# Tuning a minibinder against E. coli HslV

The starting design was a 75-residue minibinder that laid two helices across a mostly helical patch of HslV, a subunit of an ATP-dependent protease from Escherichia coli.

Target: TTIVSVRRNGHVVIAGDGQATLGNTVMKGNVKKVRRLYNDKVIAGFAGGTADAFTLFELFERKLEMHQGHLVKAAVELAKDWRTDRMLRKLEALLAVADETASLIITGNGDVVQPENDLIAIGSGGPYAQAAARALLENTELSAREIAEKALDIAGDICIYTNHFHTIEELSYKA

Starting binder: DELERFYRRFEEIFRERTALFIRYYGIKDPSKFRPKPRFKDGGVIVDAYLEGNPALARRFKRWIEELFEAFKADQ

Here is the predicted structure of the unmutated complex.
């Protein structure tokens, strides 16, 4: 799995591959690991168990509704529930979430991380995508979407748990 | 046998996710929200009803249908 998020020039993108693997066996190649939440105002992606992530996305959607779309408040409360709730703490995933104001990683350890430069890269292929995206951000004028797509392709060439089926969601806001 | 174990595992997840949904959405009378899964044609059909809030029942159905497809992909 590779999930990458890039922010540039009034655009934020979350992009992910489609591979689901059980041990060393590819089980599915077209999993949509990225989606829109909260009336298309929030984009989200995951690494880890697909069913676990879909559970967490529904709960995150509810937290966003409770907090009028305030991303950080919703994320902090989900992370707290995820760490402490008997039914949630056994769920294994990493979540990448973004809106026009912030890009965050949410973990089951209670962490809400806002990465430097709003660059997120998670999953087995995350380090490859991070290196590629960082180089492209520092050395090109490519759009956030172009950088995310190229970083995923590079990760797919290197990471045996990452394929070339892409799901990409983008928010555009005034720069 | 393998298929029956697969469905039984999902039924346990279904019960847990129902309890989570009731709690997160503040369903006041859990005894009146007793959804049931039915397995048909490689998918799931969710029988769910909530008086006064049919939209929330539909949201639950959609969520469980997506969750079942994710559960299949994880297996």
């Amino acid at each position: 799995t590779t999930i990458v998020s890039v922010r540039r020039n009034g655009h934020v993108v979350i992009a992910g591959d489609g591979q689901a693997t059980l041990g060393n066996t590819v089980m599915k190649g077209n999993v949509k690991k990225v989606r829109r939440l909260y009336n298309d105002k929030v984009i989200a992606g995951f690494a880890g168990g697909t069913a676990d992530a879909f559970t967490l996305f529904e709960l995150f959607e509810r937290k966003l509704e409770m907090h009028q779309g305030h991303l950080v408040k919703a994320a902090v409360e989900l992370a707290k529930d995820w760490r402490t709730d008997r039914m949630l703490r056994k769920l294994e995933a990493l979540l990448a979430v973004a809106d026009e104001t912030a890009s965050l990683i949410i973990t089951g350890n209670g962490d809400v991380v806002q990465p430097e430069n709003d660059l997120i890269a998670i999953g087995s292929g995350g380090p490859y995508a991070q290196a590629a995206a960082r180089a492209l951000l520092e050395n090109t004028e490519l759009s956030a979407r172009e950088i995310a797509e190229k970083a995923l392709d590079i990760a797919g060439d290197i990471c045996i748990y990452t394929n070339h089926f892409h799901t990409i969601e983008e928010l555009s806001y005034k720069a | 046998d393998e298929l029956e174990r697969f469905y039984r595992r999902f039924e346990e997840i279904f019960r847990e996710r129902t309890a989570l949904f009731i709690r997160y959405y503040g369903i006041k009378d859990p005894s009146k929200f007793r959804p049931k899964p039915r397995f048909k044609d490689g998918g799931v059909i969710v029988d769910a009803y909530l008086e006064g809030n049919p939209a929330l029942a539909r949201r639950f159905k959609r969520w469980i249908e997506e969750l079942f497809e994710a559960f299949k992909a994880d297996q």

Binder helix 1 reached from the target's T55 across to D85, M87 and L88. Helix 2 ran over the target's T50, A51, F54 and E58, with salt bridges along its edge. All structures and binding changes here were predicted, and none was measured.

## Helix 1 and the flanking salt bridges

R17M+R23K+R59S changed binder arginines that all had polar partners on the target: R17 hydrogen-bonded to and lay against T55, R23 paired with D85, and R59 paired with E58 and E65. The variant ranked far worse than the start, and the model could not place it reliably. Methionine and serine cannot form salt bridges and lysine has a shorter reach, so lost polar anchoring was a plausible cause.

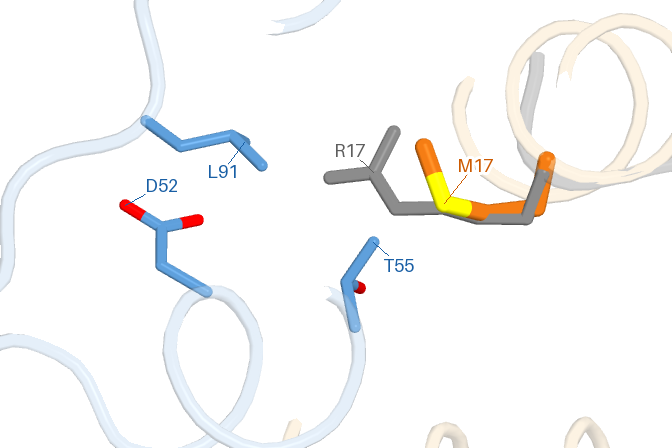
R17M near the target's D52, T55 and L91, with the old side chain gray, the new one orange and target residues blue. In every panel, a dashed line is a polar contact in that particular model; a bond that most other predictions lack is treated as absent in the text.

In A19L+Y24Q+E66K, binder A19 had rested on the target's M87, and E66 had paired with its R35. Binder Y24 had lain against the target's L59, R62 and K63, with hydrogen bonds to R62 and D81. Predicted affinity decreased, and the binding mode became uncertain. Losing the broad tyrosine ring may have mattered, though the other mutations could not be excluded.

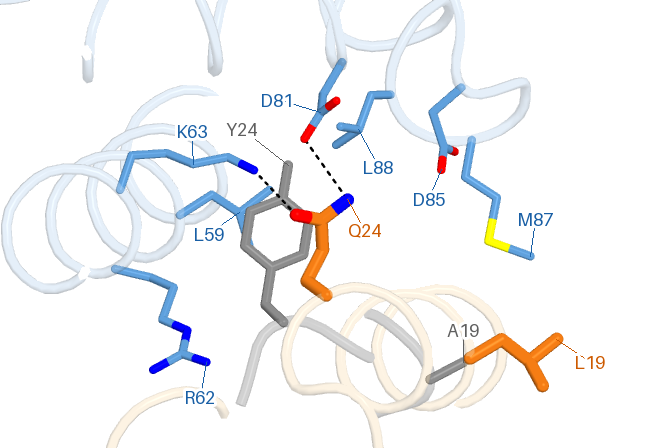
Y24Q and A19L among the target's L59, R62, K63, D81, D85, M87 and L88.

Y24I+E66Q+Q75L replaced the same tyrosine and glutamate, along with binder Q75, which only grazed the target's M27. The calculation disfavored it and gave no dependable arrangement. Isoleucine is hydrophobic but lacks tyrosine's flat face and hydroxyl. Both Y24 variants also removed the salt bridge to target R35, so the two losses could not be separated.

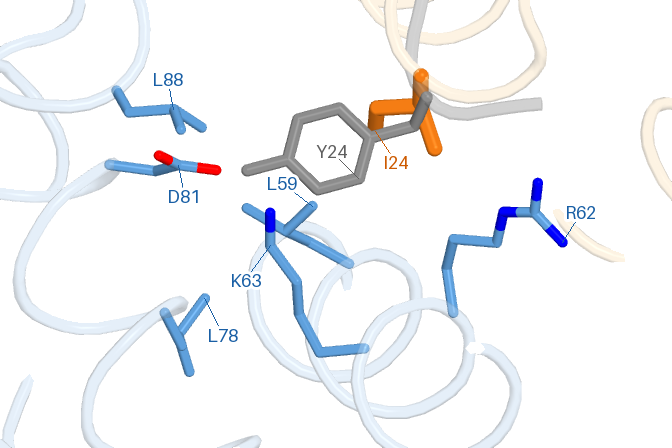
Y24I with the target's L59, R62, K63, L78, D81 and L88.

R23L+R59Y put uncharged side chains where the binder had paired with the target's D85, E58 and E65. The predicted effect was strongly negative, with no trustworthy pose. Both variants that changed these arginines together fell steeply, suggesting that at least one was important for matching the target's acidic residues.

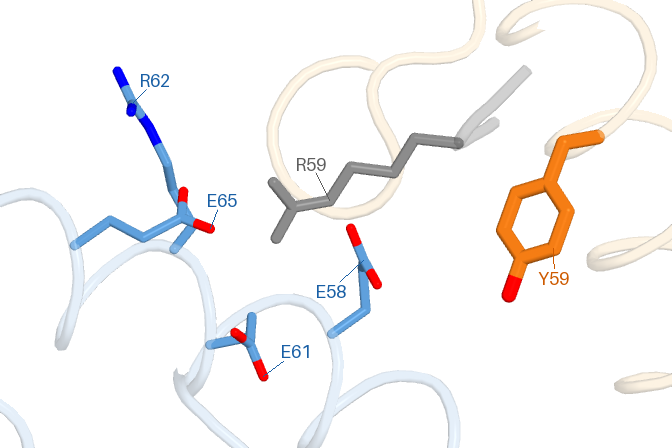
R59Y, overlaid on the earlier design's pose, near the target's E58, E61, R62 and E65.

Next came L20F+Y25L. Binder L20 had nestled against the target's M87 and L88, while Y25 had hydrogen-bonded to its E58 and leaned on its R62. By the model, this variant was far less likely to bind, and its placement was unresolved. Phenylalanine may have crowded a site suited to leucine, and leucine at 25 could not supply the hydrogen bond. The start remained the running best.

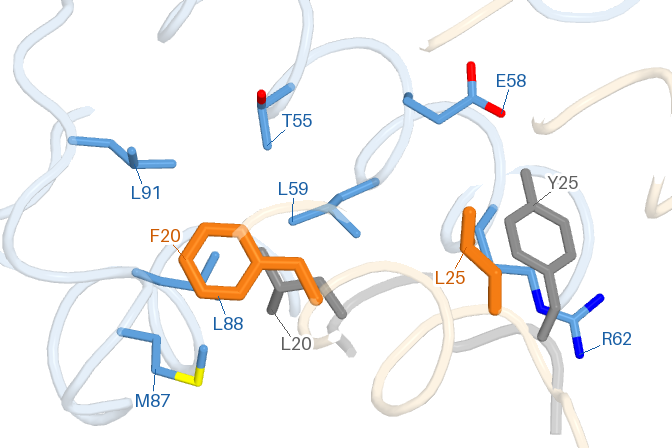
L20F and Y25L with the target's T55, E58, L59, R62, M87, L88 and L91.

## Helix 2 over the target's T50, A51 and F54

A19E+A70L enlarged two binder alanines, A19 on the target's M87 and A70 on its T50, A51 and F54. Predicted affinity increased, and this became the running best. Both new side chains kept the same partners. Binder W63 and E66 now lay against target F54, although W63 lost its hydrogen bond to that residue's backbone. Fuller coverage of the exposed phenyl ring may have helped, but neither mutation was tested alone.

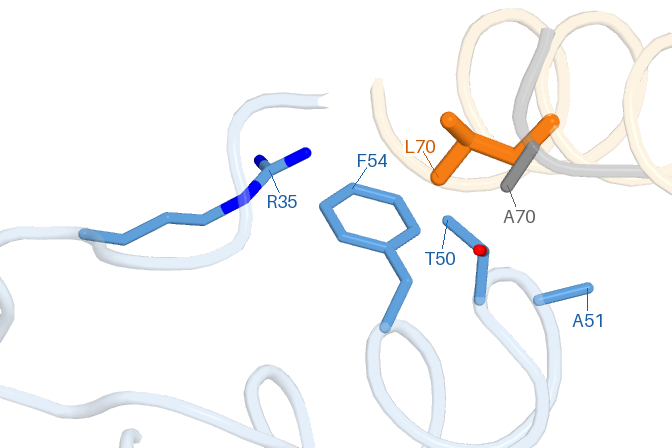
A70L beside the target's R35, T50, A51 and F54.

W63F+E66L was built on that design, where binder W63 covered the target's F54, T55 and E58, and E66 touched F54 while pairing with R35. It ranked worse and was dropped. F63 kept the tryptophan's partners and L66 still touched F54, but the R35 salt bridge was gone. Binder Y24 also left target R62, while binder R17 gained a salt bridge to target D52. A purely hydrophobic residue may have suited the charged surroundings of position 66 poorly.

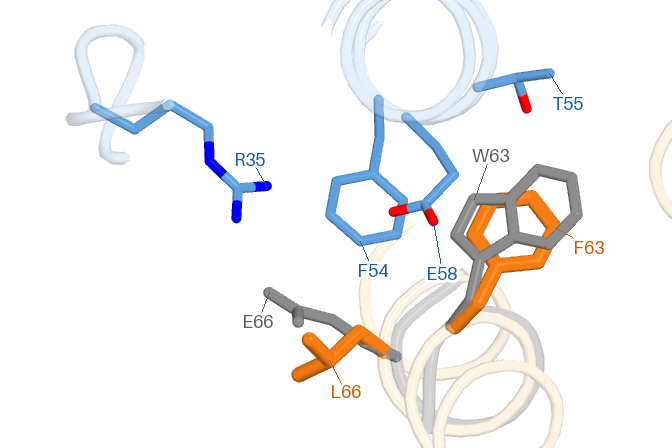
W63F and E66L against the target's R35, F54, T55 and E58.

E16I+E66Y+L70F changed that glutamate again, together with binder E16, which touched the target's M87 and paired with K90, and L70, which covered its T50, A51 and F54. The calculation strongly disfavored the variant and settled on no convincing complex. Removing charge pairs while placing two aromatic rings near target F54 could have cost both polar anchoring and fit.

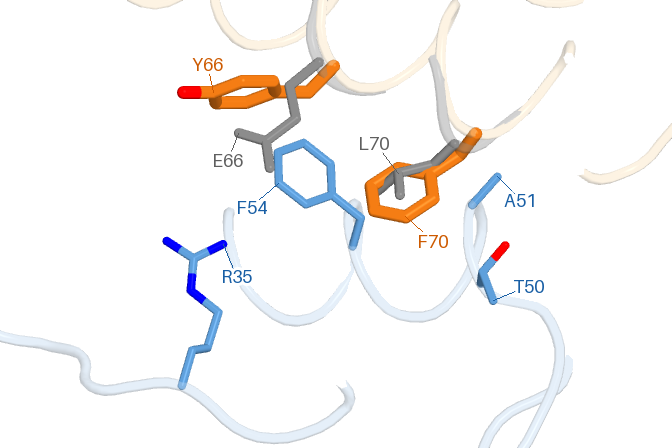
L70F and E66Y near the target's R35, T50, A51 and F54.

N53D+W63F+L70G combined a change in a binder loop that had no lasting target contact with smaller residues at 63 and 70, both of which had touched target F54. The predicted effect was positive, making this the running best. Binder D53 stayed off the target, F63 lay on the target's T55 and E58, and G70 only brushed its T50, A51 and F54. Binder E66 and L67 also left F54. Meanwhile, binder R17 paired with target D52, and F21 and Y25 settled against target E58.

The smaller side chains may have let the helices seat differently, though the contacts did not clearly explain the gain. W63F had now appeared in both a loss and a gain, and position 70 had accepted both leucine and glycine, so neither site followed a simple size rule.

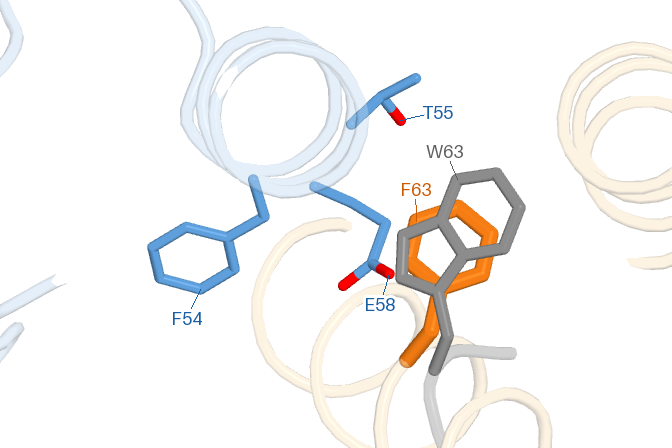
W63F with the target's F54, T55 and E58.

## The charged edge at the target's R35 and E58

In I13M+E65L+E66R, binder I13 and E65 had no persistent target partners, while E66 had paired with target R35. The variant ranked better and was carried forward. Binder M13 reached target A51, and L65 made no steady contact. Binder R66 lay along target E58 and formed a salt bridge with it, despite sitting near the like-charged R35.

Binder Y24 also shifted from the target's R62 to its D85, Y25 hydrogen-bonded to the backbone of target E58, and F21 lost touch with that residue. The new charge pair and the methionine's reach could each have contributed.

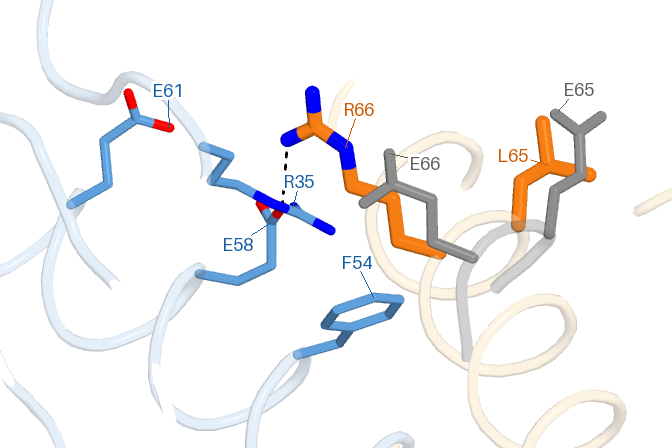
E66R and E65L near the target's R35, F54, E58 and E61.

K36R+R66L+K72L replaced that E58-bound arginine and two binder lysines with no regular target contact. Predicted affinity decreased. Binder R36 and L72 stayed clear of the target, and L66 touched target F54 in place of E58. Binder Y24 moved back to the target's R62, giving up packing on D81 and D85, and F21 returned to E58. Once again, leucine at 66 had displaced a salt bridge, the likeliest explanation for the decline.

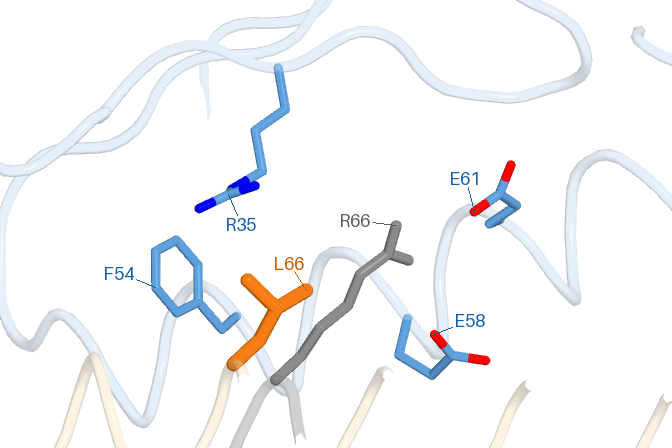
R66L beside the target's R35, F54, E58 and E61.

## The end of helix 2 and the surrounding contacts

V44A+F71H changed binder V44, a strand residue without a steady target contact, and F71, which scarcely reached target A51. The variant ranked far worse, with no reliable docking. The interface contacts did not account for this. These hydrophobic residues may instead have supported the binder's own fold.

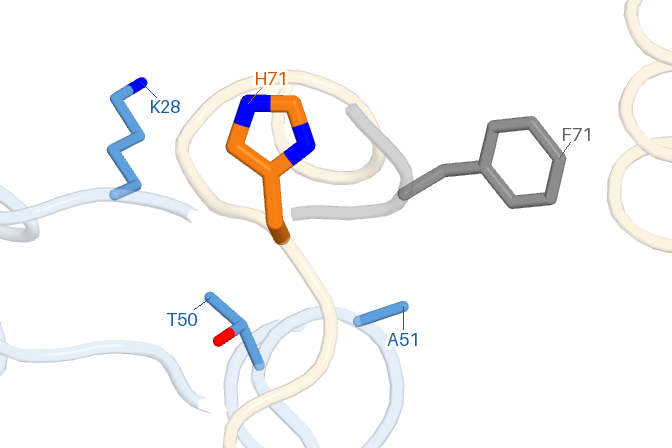
F71H, overlaid on the earlier design's pose, near the target's K28, T50 and A51.

With L67E+D74N, the affected residues were binder L67, resting on target A51, and D74, which hydrogen-bonded to the target's T50 and to the backbone of T50 and A51. The model found binding much less likely and left the pose in doubt. A carboxylate suits the exposed backbone NH groups at the start of a helix, and asparagine would probably cap them less well. Glutamate at 67 also put a charge on a nonpolar contact, so either mutation could have been responsible.

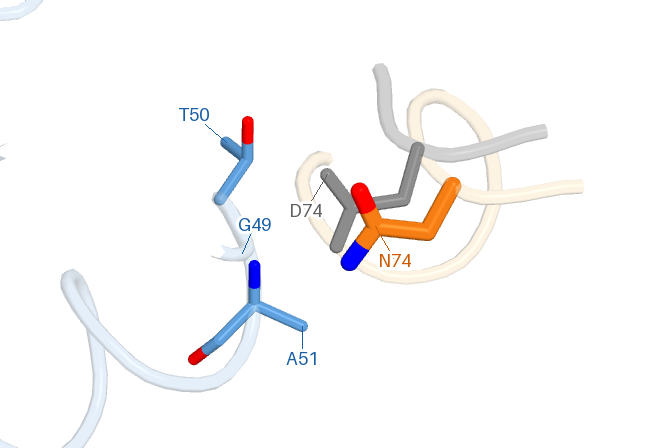
D74N at the target's G49, T50 and A51.

R17N+Y25D+G70A altered binder R17, which held the target's D52 and T55, Y25, which engaged its E58 backbone and R62, and the lightly contacting G70. The predicted effect was large and negative, and no credible pose emerged. Alanine at 70 had been compatible with the starting interface, making the others the stronger suspects. Asparagine was short and uncharged, and aspartate brought negative charge toward target E58.

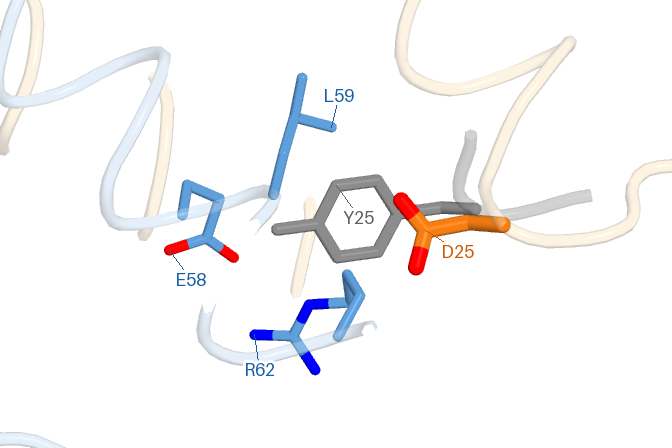
Y25D with the target's E58, L59 and R62.

R66K+Q75V swapped the binder arginine lying on target E58 and the terminal glutamine that skimmed target M27. It was disfavored by the calculation. Binder K66 remained near target R35 but no longer engaged E58, and V75 had no steady contact. A new backbone hydrogen bond between binder K72 and target K28 evidently did not compensate. Lysine seemed to keep arginine's repulsion without its salt bridge.

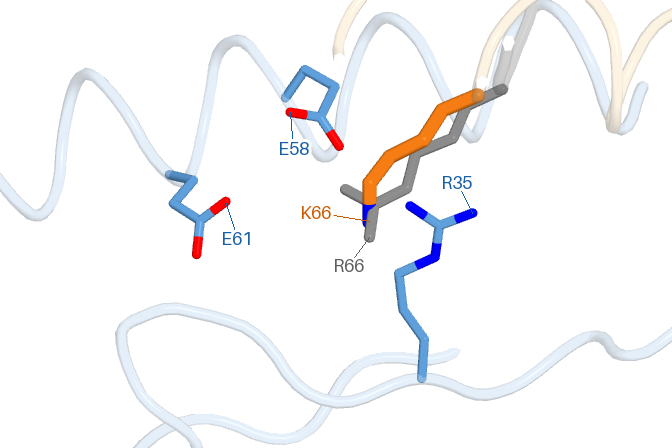
R66K near the target's R35, E58 and E61.

## What this HslV surface wants

The best design overall carried I13M+A19E+N53D+W63F+E65L+E66R+A70G. It ranked far better than the start and had a confidently modelled interface.

Final binder: DELERFYRRFEEMFRERTELFIRYYGIKDPSKFRPKPRFKDGGVIVDAYLEGDPALARRFKRFILRLFEGFKADQ

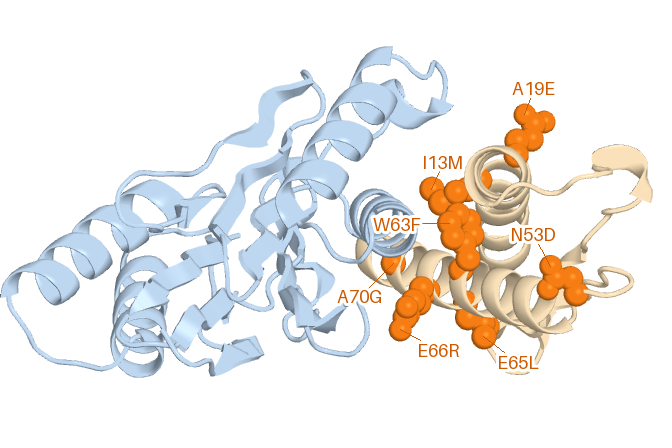
The final complex, with the target pale blue, the binder pale orange and side chains that differ from the start as orange spheres.

Because mutations came in groups, the preferences at individual positions remain inferences. On binder helix 1, the predictions favor arginines at 17 and 23 for the target's D52 and D85, leucine at 20 against its M87 and L88, and tyrosines at 24 and 25 for combined packing and hydrogen bonding. Methionine at 13 can add contact with target A51.

On helix 2, they favor arginines at 59, 62 and 66 facing the target's E58, E61 and E65, an aromatic residue at 63 over its T55 and E58, leucine at 67 on its A51, and aspartate at 74 capping the helix at its T50 and A51. Position 70 was more permissive, with glycine in the best design.

The predictions argue against stripping out these charge pairs, replacing the tyrosines, using leucine or lysine at 66, or adding aromatic bulk at 20 and 70. They also favor keeping binder V44 and F71, which contributed little direct contact but may hold the helices in place.